# Nanobody changes at the surface of ribonuclease VapC

Target, ribonuclease VapC from Deinococci: MLTDSVSVLADTSGVLALLDKSDPAHEAAKTYLQTLIVPSTILCEVDYLASKRFGSLSARRFLASLISGRVALLNAELRDLELTYQLMERYADAEIGFVDASLIALAEHHGIRRVLTLDRRHFHFVAAPSLGYLELLP

Starting nanobody: QVQLVESGGGLVQSGDSLRLSCTASGRTSSINLMGWYRQAPGKRRELVADILNSGLTYYADSVKGRFTISRDNTKDTVYLQMNSLKPEDTAVYYCNAANPLTRVEYWGKGTQVTVSS

Predicted structure:
């Protein structure tokens, strides 16, 4: 009950909004920080974009927040990748990519209905098998 | 094996507008991010704006509200609309294409933008 109604999965755009004080969504995104869970499948993309946009210190501070446990990390496992593949195949017409599909797969397997994202388009066309369409925040 | 060709640079007066374009050719399916960097004499190259294939955009603080990046995926072309230009915008503007997951990256040769005061 509590984990289903409280936890929020982050996608790349959600994390980047948290790292950028000048982002219009920054303050709204911060309200979810205490319950935020970062999928391991977005880490390389976050590192690349944060480094290019905000500098290496910002990328390192993001990693430090995961190491310290201030932000929870959720590792993808083989069964998550299996569902990721199935979603990419099922929604090929929407051209859902690995990262978005993996987030939906982790949401499904962990019962997390809420996603912090600024990139809402892909999540409108793809439903988690049991959970259905995810709630997009902020 | 991606080639980037910029166009649209030139000399303009302060307050004018200019539109840059960058067309990608080759194995463009490997690209997920395109954008513009600029480098003024004596300064480091800096990110101006970028756009993901999804359409999500980012802008440097110095250009927010004045510059707009857009993308035509059917032509593998990105545009930078530069309004209310200032002498401080004078630089060589470089197109960049990348994939953040694989770290593949390509650069154009650059196009000069000069804004007279």
């Amino acid at each position: 009950m509590l984990t289903d109604s409280v936890s929020v999965l982050a996608d790349t755009s959600g994390v980047l909004a948290l790292l950028d004080k000048s982002d219009p969504a920054h303050e709204a995104a911060k309200t979810y920080l205490q319950t935020l869970i970062v999928p391991s499948t977005i880490l390389c993309e976050v590192d690349y974009l944060a480094s290019k946009r905000f500098g290496s210190l910002s990328a390192r501070r993001f990693l430090a927040s995961l190491i310290s446990g201030r932000v929870a990390l959720l590792n993808a496992e083989l069964r998550d990748l299996e569902l990721t593949y199935q979603l990419m195949e099922r929604y090929a017409d929407a051209e859902i990519g690995f990262v978005d599909a993996s987030l939906i797969a982790l949401a499904e397997h962990h019962g997390i209905r809420r996603v912090l994202t600024l990139d809402r388009r892909h999540f409108h066309f793809v439903a988690a098998p049991s959970l259905g369409y995810l709630e997009l925040l902020p | 094996q991606v080639q980037l060709v910029e166009s649209g640079g030139g000399l303009v007066q302060s307050g004018d507008s200019l539109r840059l374009s960058c067309t990608a050719s080759g194995r463009t399916s490997s690209i997920n991010l395109m954008g513009w960097y600029r480098q003024a004499p004596g300064k480091r190259r800096e990110l101006v704006a970028d756009i993901l294939n999804s359409g999500l955009t980012y802008y440097a603080d110095s250009v927010k509200g004045r510059f707009t990046i857009s993308r035509d995926n059917t032509k593998d072309t990105v545009y930078l609309q530069m309004n209310s230009l200032k002498p401080e915008d004078t630089a060589v503007y470089y197109c960049n294409a990348a994939n953040p997951l694989t770290r593949v990256e390509y650069w154009g040769k650059g196009t000069q933008v000069t804004v007279s005061s």

The site centres on a target helix bearing acidic Asp47, hydrophobic Tyr48 and Leu49, and basic Lys52 and Arg53. The binder's CDR3 loop lies against Tyr48 and Leu49 and forms salt bridges with Asp47 and Lys52. Its CDR2 meets target Arg53, Phe54 and Asp119, while its framework reaches Ser22, Lys52 and Arg53. Numbering is sequential along each chain, not by an antibody scheme.

Every structure and outcome here is computed, and none is measured in a lab.

## Tyr58→Phe

Tyr58→Phe is predicted to make the nanobody bind worse. In CDR2, Tyr58 rests against target Arg53 and Phe54. The mutant cannot be placed reliably, but since only a hydroxyl is removed, a polar group on this ring may be useful.

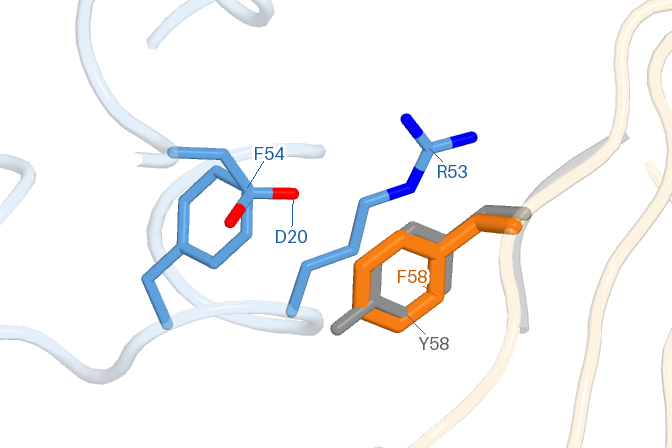
Tyr58→Phe, with the old side chain in gray, the new one in orange, and target Asp20, Arg53 and Phe54 in blue. Throughout, dashed lines are the polar contacts of just the one model drawn; a bond that most other predictions lack is treated as absent in the text.

## Ser54→Thr/Tyr58→Phe

Ser54→Thr/Tyr58→Phe probably impairs modelled binding. The starting Ser54, also in CDR2, hydrogen-bonds to target Asp119. The new contacts are uncertain, and adding threonine does not rescue Phe58.

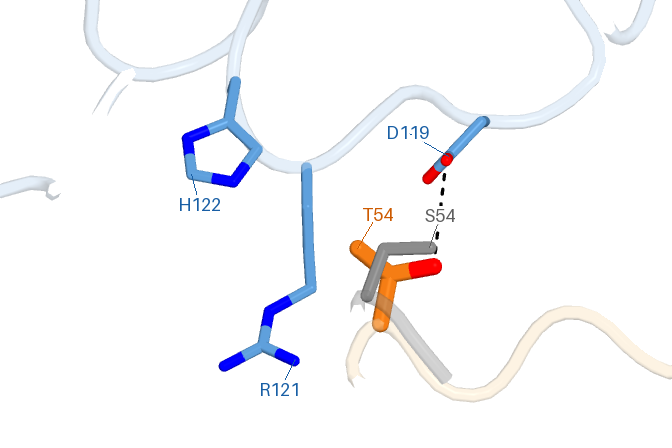
Ser54→Thr beside target Asp119, Arg121 and His122.

## Pro100→Phe/Leu101→Arg

With Pro100→Phe/Leu101→Arg, the nanobody is expected to bind less strongly. In CDR3, Pro100 lies against target Tyr48 and Leu49, and Leu101 against target Val99. No dependable complex emerges, and either the added bulk or the new charge could be responsible.

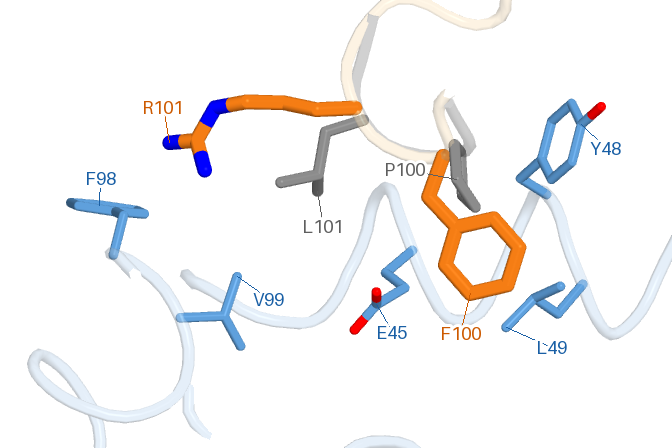
Pro100→Phe/Leu101→Arg overlaid on the earlier pose, with target Glu45, Tyr48, Leu49 and Val99.

## Pro100→Ala/Leu101→Phe

The Pro100→Ala/Leu101→Phe mutant is predicted to bind about as well as the starting design. Alanine keeps proline's contacts, suggesting that the ring is dispensable, while Phe101 leaves target Val99 and only grazes Cys44. Binder Glu105 gains contact with target Tyr48, but binder Asp61 and Lys64 each lose a hydrogen bond to target Ser22. These shifts may offset each other, and the starting design stays.

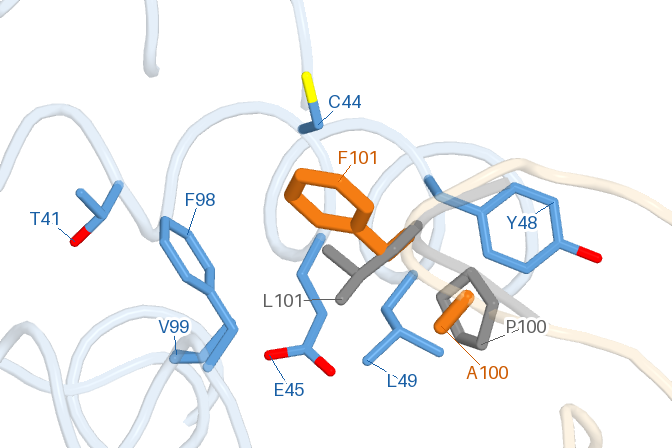
Pro100→Ala/Leu101→Phe near target Cys44, Tyr48, Leu49 and Val99.

## Ala98→Gly/Leu101→Ile

Ala98→Gly/Leu101→Ile is a computed regression from the start. Binder Ala98 originally brushes target Tyr48, and the mutant's placement is unresolved. Glycine may loosen CDR3, or isoleucine may fit less well against target Val99.

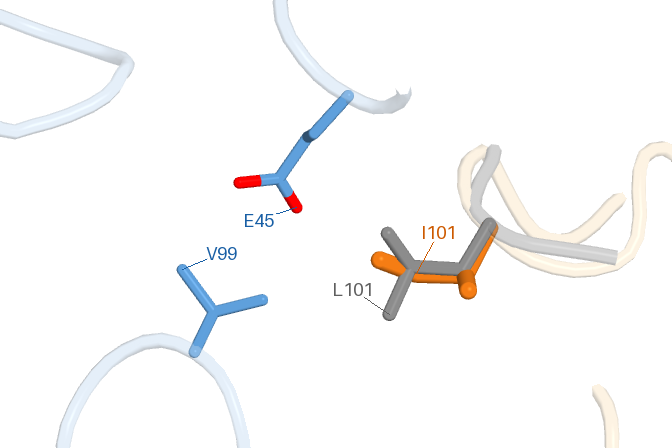
Leu101→Ile with target Glu45 and Val99.

## Tyr58→Trp

For Tyr58→Trp, predicted affinity worsens. A larger ring replaces the tyrosine lying on target Arg53 and Phe54, but without a trustworthy structure the contacts cannot explain the loss.

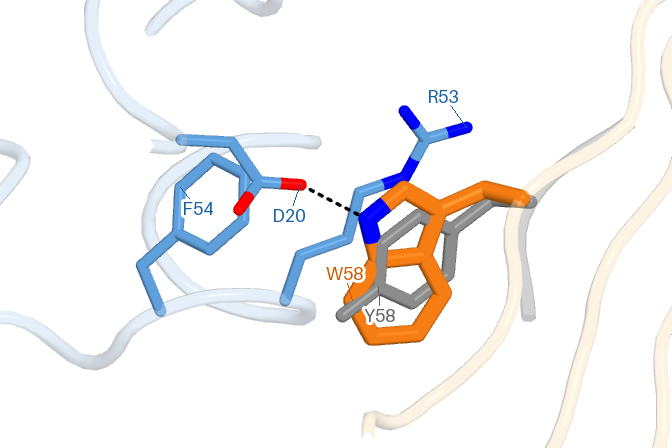
Tyr58→Trp beside target Asp20, Arg53 and Phe54.

## Ala98→Arg/Pro100→Tyr

Ala98→Arg/Pro100→Tyr makes the modelled binding worse. Two compact CDR3 residues beside target Tyr48 become large ones. Crowding is plausible, though the mutant has no clear docking position to confirm it.

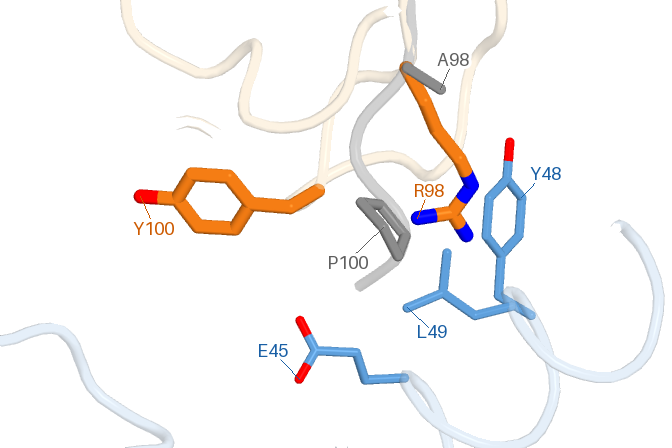
Ala98→Arg/Pro100→Tyr overlaid on the earlier pose, with target Glu45, Tyr48 and Leu49.

## Pro100→Val

Pro100→Val is predicted to improve binding greatly. Valine keeps the contacts with target Tyr48 and Leu49 and also reaches Glu45. Its short, branched side chain may fill this patch of helix more fully, and removing proline may let the loop settle. This becomes the best design so far.

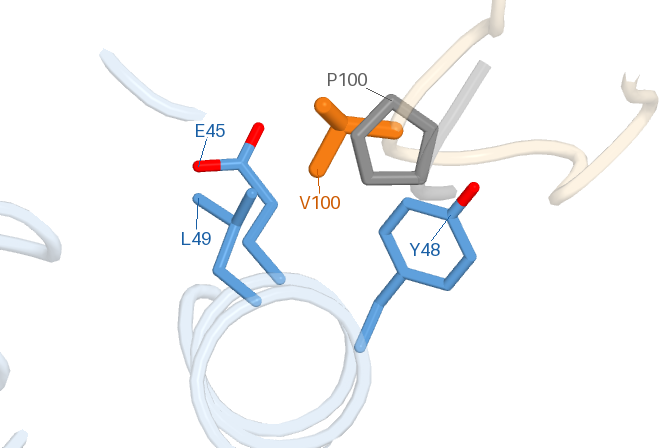
Pro100→Val with target Glu45, Tyr48 and Leu49.

## Leu33→Gln

With Leu33→Gln, the Val100 design is expected to bind far less strongly. Leu33, in CDR1, makes only glancing contact with target Tyr48, Leu49 and Lys52. The mutant's geometry is uncertain, but a polar amide may be costly to bury in these largely nonpolar surroundings.

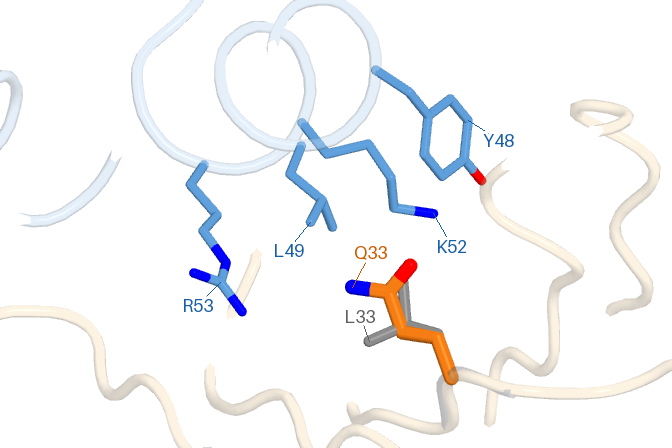
Leu33→Gln overlaid on the earlier pose, with target Tyr48, Leu49 and Lys52.

## Asn96→Gly/Ala98→Pro

The Asn96→Gly/Ala98→Pro mutant is predicted to bind far less avidly than the best design so far. Glycine removes the side chain that hydrogen-bonds to target Lys52, and proline constrains the backbone near target Tyr48. Either could disturb CDR3, and no reliable arrangement is found.

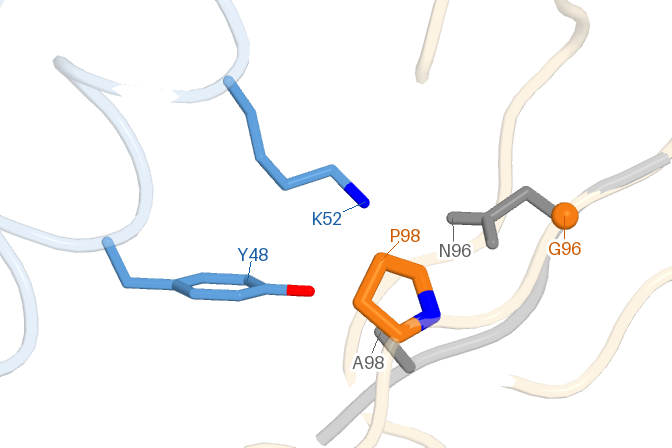
Asn96→Gly/Ala98→Pro overlaid on the earlier pose, with target Tyr48 and Lys52.

## Leu33→Phe/Tyr58→Trp

Leu33→Phe/Tyr58→Trp is a computed improvement on the best design so far. Phe33 sits against target Leu49 and Lys52, which leucine only skims. Trp58 stays on target Arg53 and Phe54 and hydrogen-bonds to Asp20, replacing the bond that Tyr58 makes to the Arg53 backbone in the Val100 design.

Binder Leu47 and Leu52 gain contact with target Lys52 and Leu49, respectively, while binder Ser54 loses its bond to target Asp119. Trp58 alone fares worse in the starting design, so it may depend on Phe33 or Val100, or simply be carried by them. Both changes are kept.

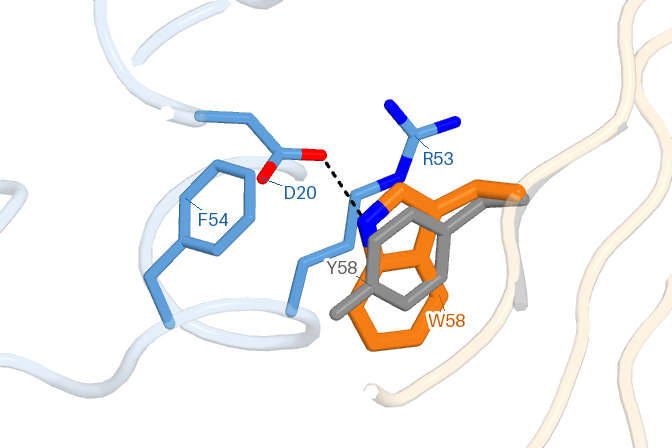
Tyr58→Trp with target Asp20, Arg53 and Phe54.

## Leu101→His

For Leu101→His, predicted affinity improves. Leucine at this stage touches target Glu45 and Val99. Histidine gives up Val99 but stays against Glu45 and hydrogen-bonds to it, which likely suits the carboxylate better. The gain comes despite binder Asp61 now lying near the similarly charged target Asp20. His101 is carried forward.

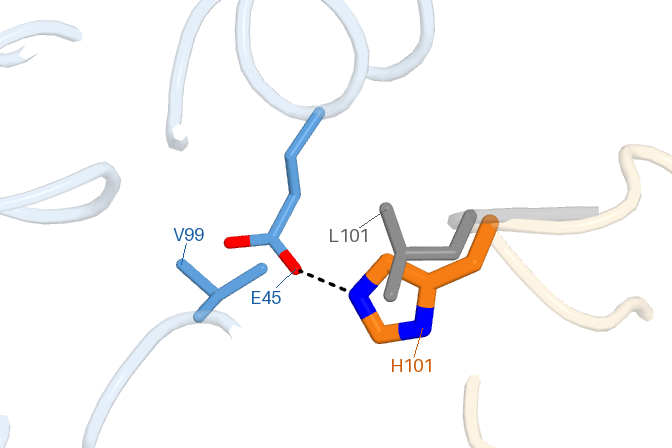
Leu101→His beside target Glu45 and Val99.

## Arg103→Met

Arg103→Met is predicted to make the nanobody bind far worse. In CDR3, Arg103 forms a salt bridge with target Asp47, hydrogen-bonds to the Cys44 backbone and lies along Tyr48. The mutant cannot be positioned with confidence, but methionine can replace neither polar interaction, which probably explains the drop.

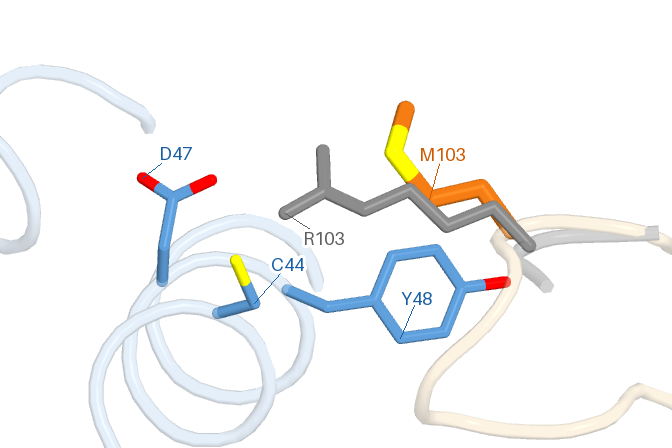
Arg103→Met overlaid on the earlier pose, with target Cys44, Asp47 and Tyr48.

## Phe33→Glu

Phe33→Glu severely impairs modelled binding. Glutamate gains a salt bridge to target Lys52 but loses the ring's packing against Leu49 and Lys52. Together with the glutamine mutant, this suggests that nonpolar coverage matters more here than charge pairing.

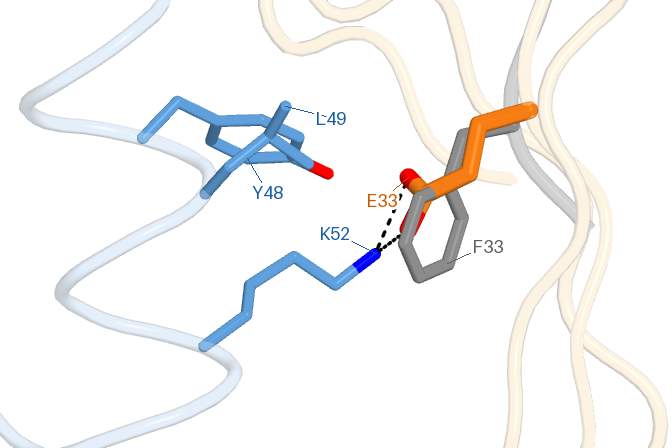
Phe33→Glu with target Tyr48, Leu49 and Lys52.

## Leu52→Phe/Ser54→Thr

With Leu52→Phe/Ser54→Thr in CDR2, the nanobody is expected to bind less strongly. Phe52 meets target Leu49 as leucine does. Where Ser54 only brushes target Asp119 and Arg121, Thr54 presses against both, reaches His122 and hydrogen-bonds to Asp119. These richer contacts do not account for the decline.

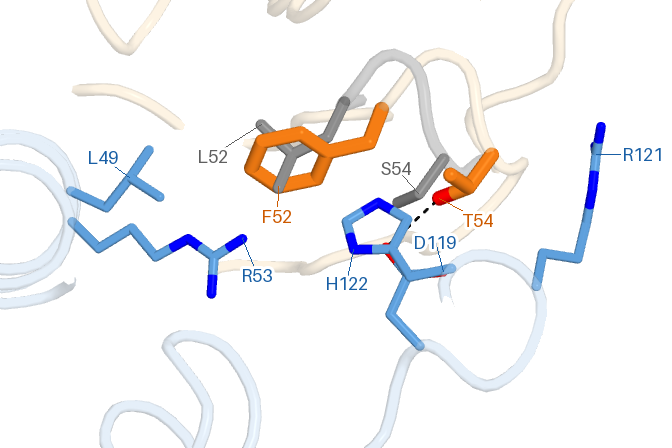
Leu52→Phe/Ser54→Thr near target Leu49, Asp119, Arg121 and His122.

## Val100→Tyr

The Val100→Tyr mutant is predicted to bind far less avidly than the best design so far. Tyrosine touches the same target residues, Glu45, Tyr48 and Leu49, but binder Arg103 loses its hydrogen bond to the target Cys44 backbone. The bulky ring may push CDR3 out of position, consistent with both earlier mutants carrying an aromatic residue here.

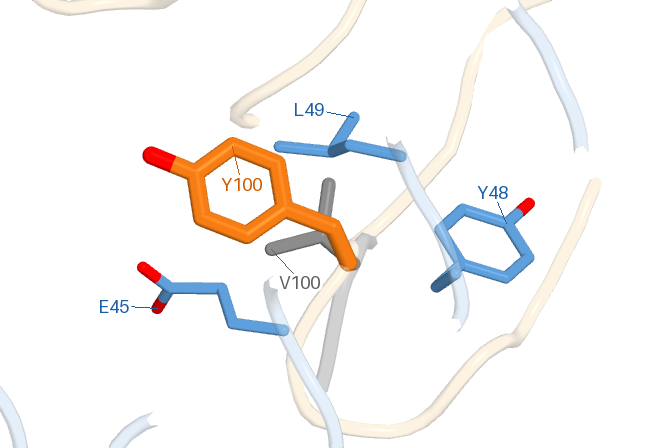
Val100→Tyr with target Glu45, Tyr48 and Leu49.

## The best design and what the predictions favor

The best design overall carries Leu33→Phe/Tyr58→Trp/Pro100→Val/Leu101→His. Its interface is modelled with confidence, and it is predicted to bind far better than the start.

Final sequence: QVQLVESGGGLVQSGDSLRLSCTASGRTSSINFMGWYRQAPGKRRELVADILNSGLTWYADSVKGRFTISRDNTKDTVYLQMNSLKPEDTAVYYCNAANVHTRVEYWGKGTQVTVSS

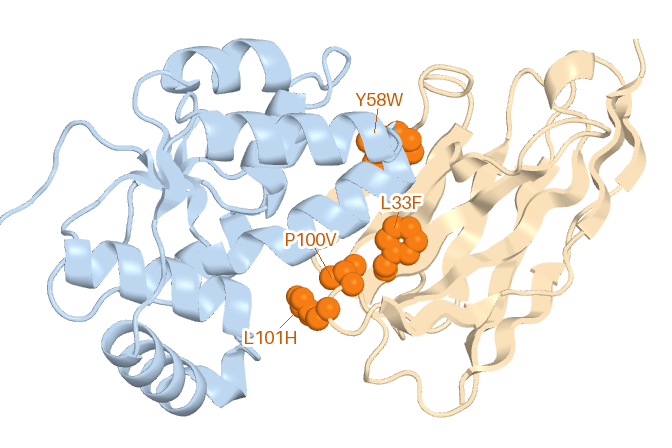
The whole final complex, with the target in pale blue, the binder in pale orange and the changed side chains as orange spheres.

The predictions favor a binder that covers target Tyr48 and Leu49 with well-fitted nonpolar side chains and supplies polar partners around them. In CDR3, that means compact valine at 100, histidine at 101 to bond with target Glu45, and arginine at 103 for target Asp47 and Cys44. Binder position 33 favors a hydrophobic residue, and 58 an aromatic ring able to donate a hydrogen bond, with Phe33 and Trp58 supported only as a pair.

The modelled interface also retains binder Tyr37, Asn96 and Glu105 around target Lys52, and binder Asp50 opposite target Arg53, though none is tested alone. The predictions disfavor polar or acidic residues at binder position 33, bulky rings at 100, loss of Arg103, and the paired changes that put glycine into CDR3.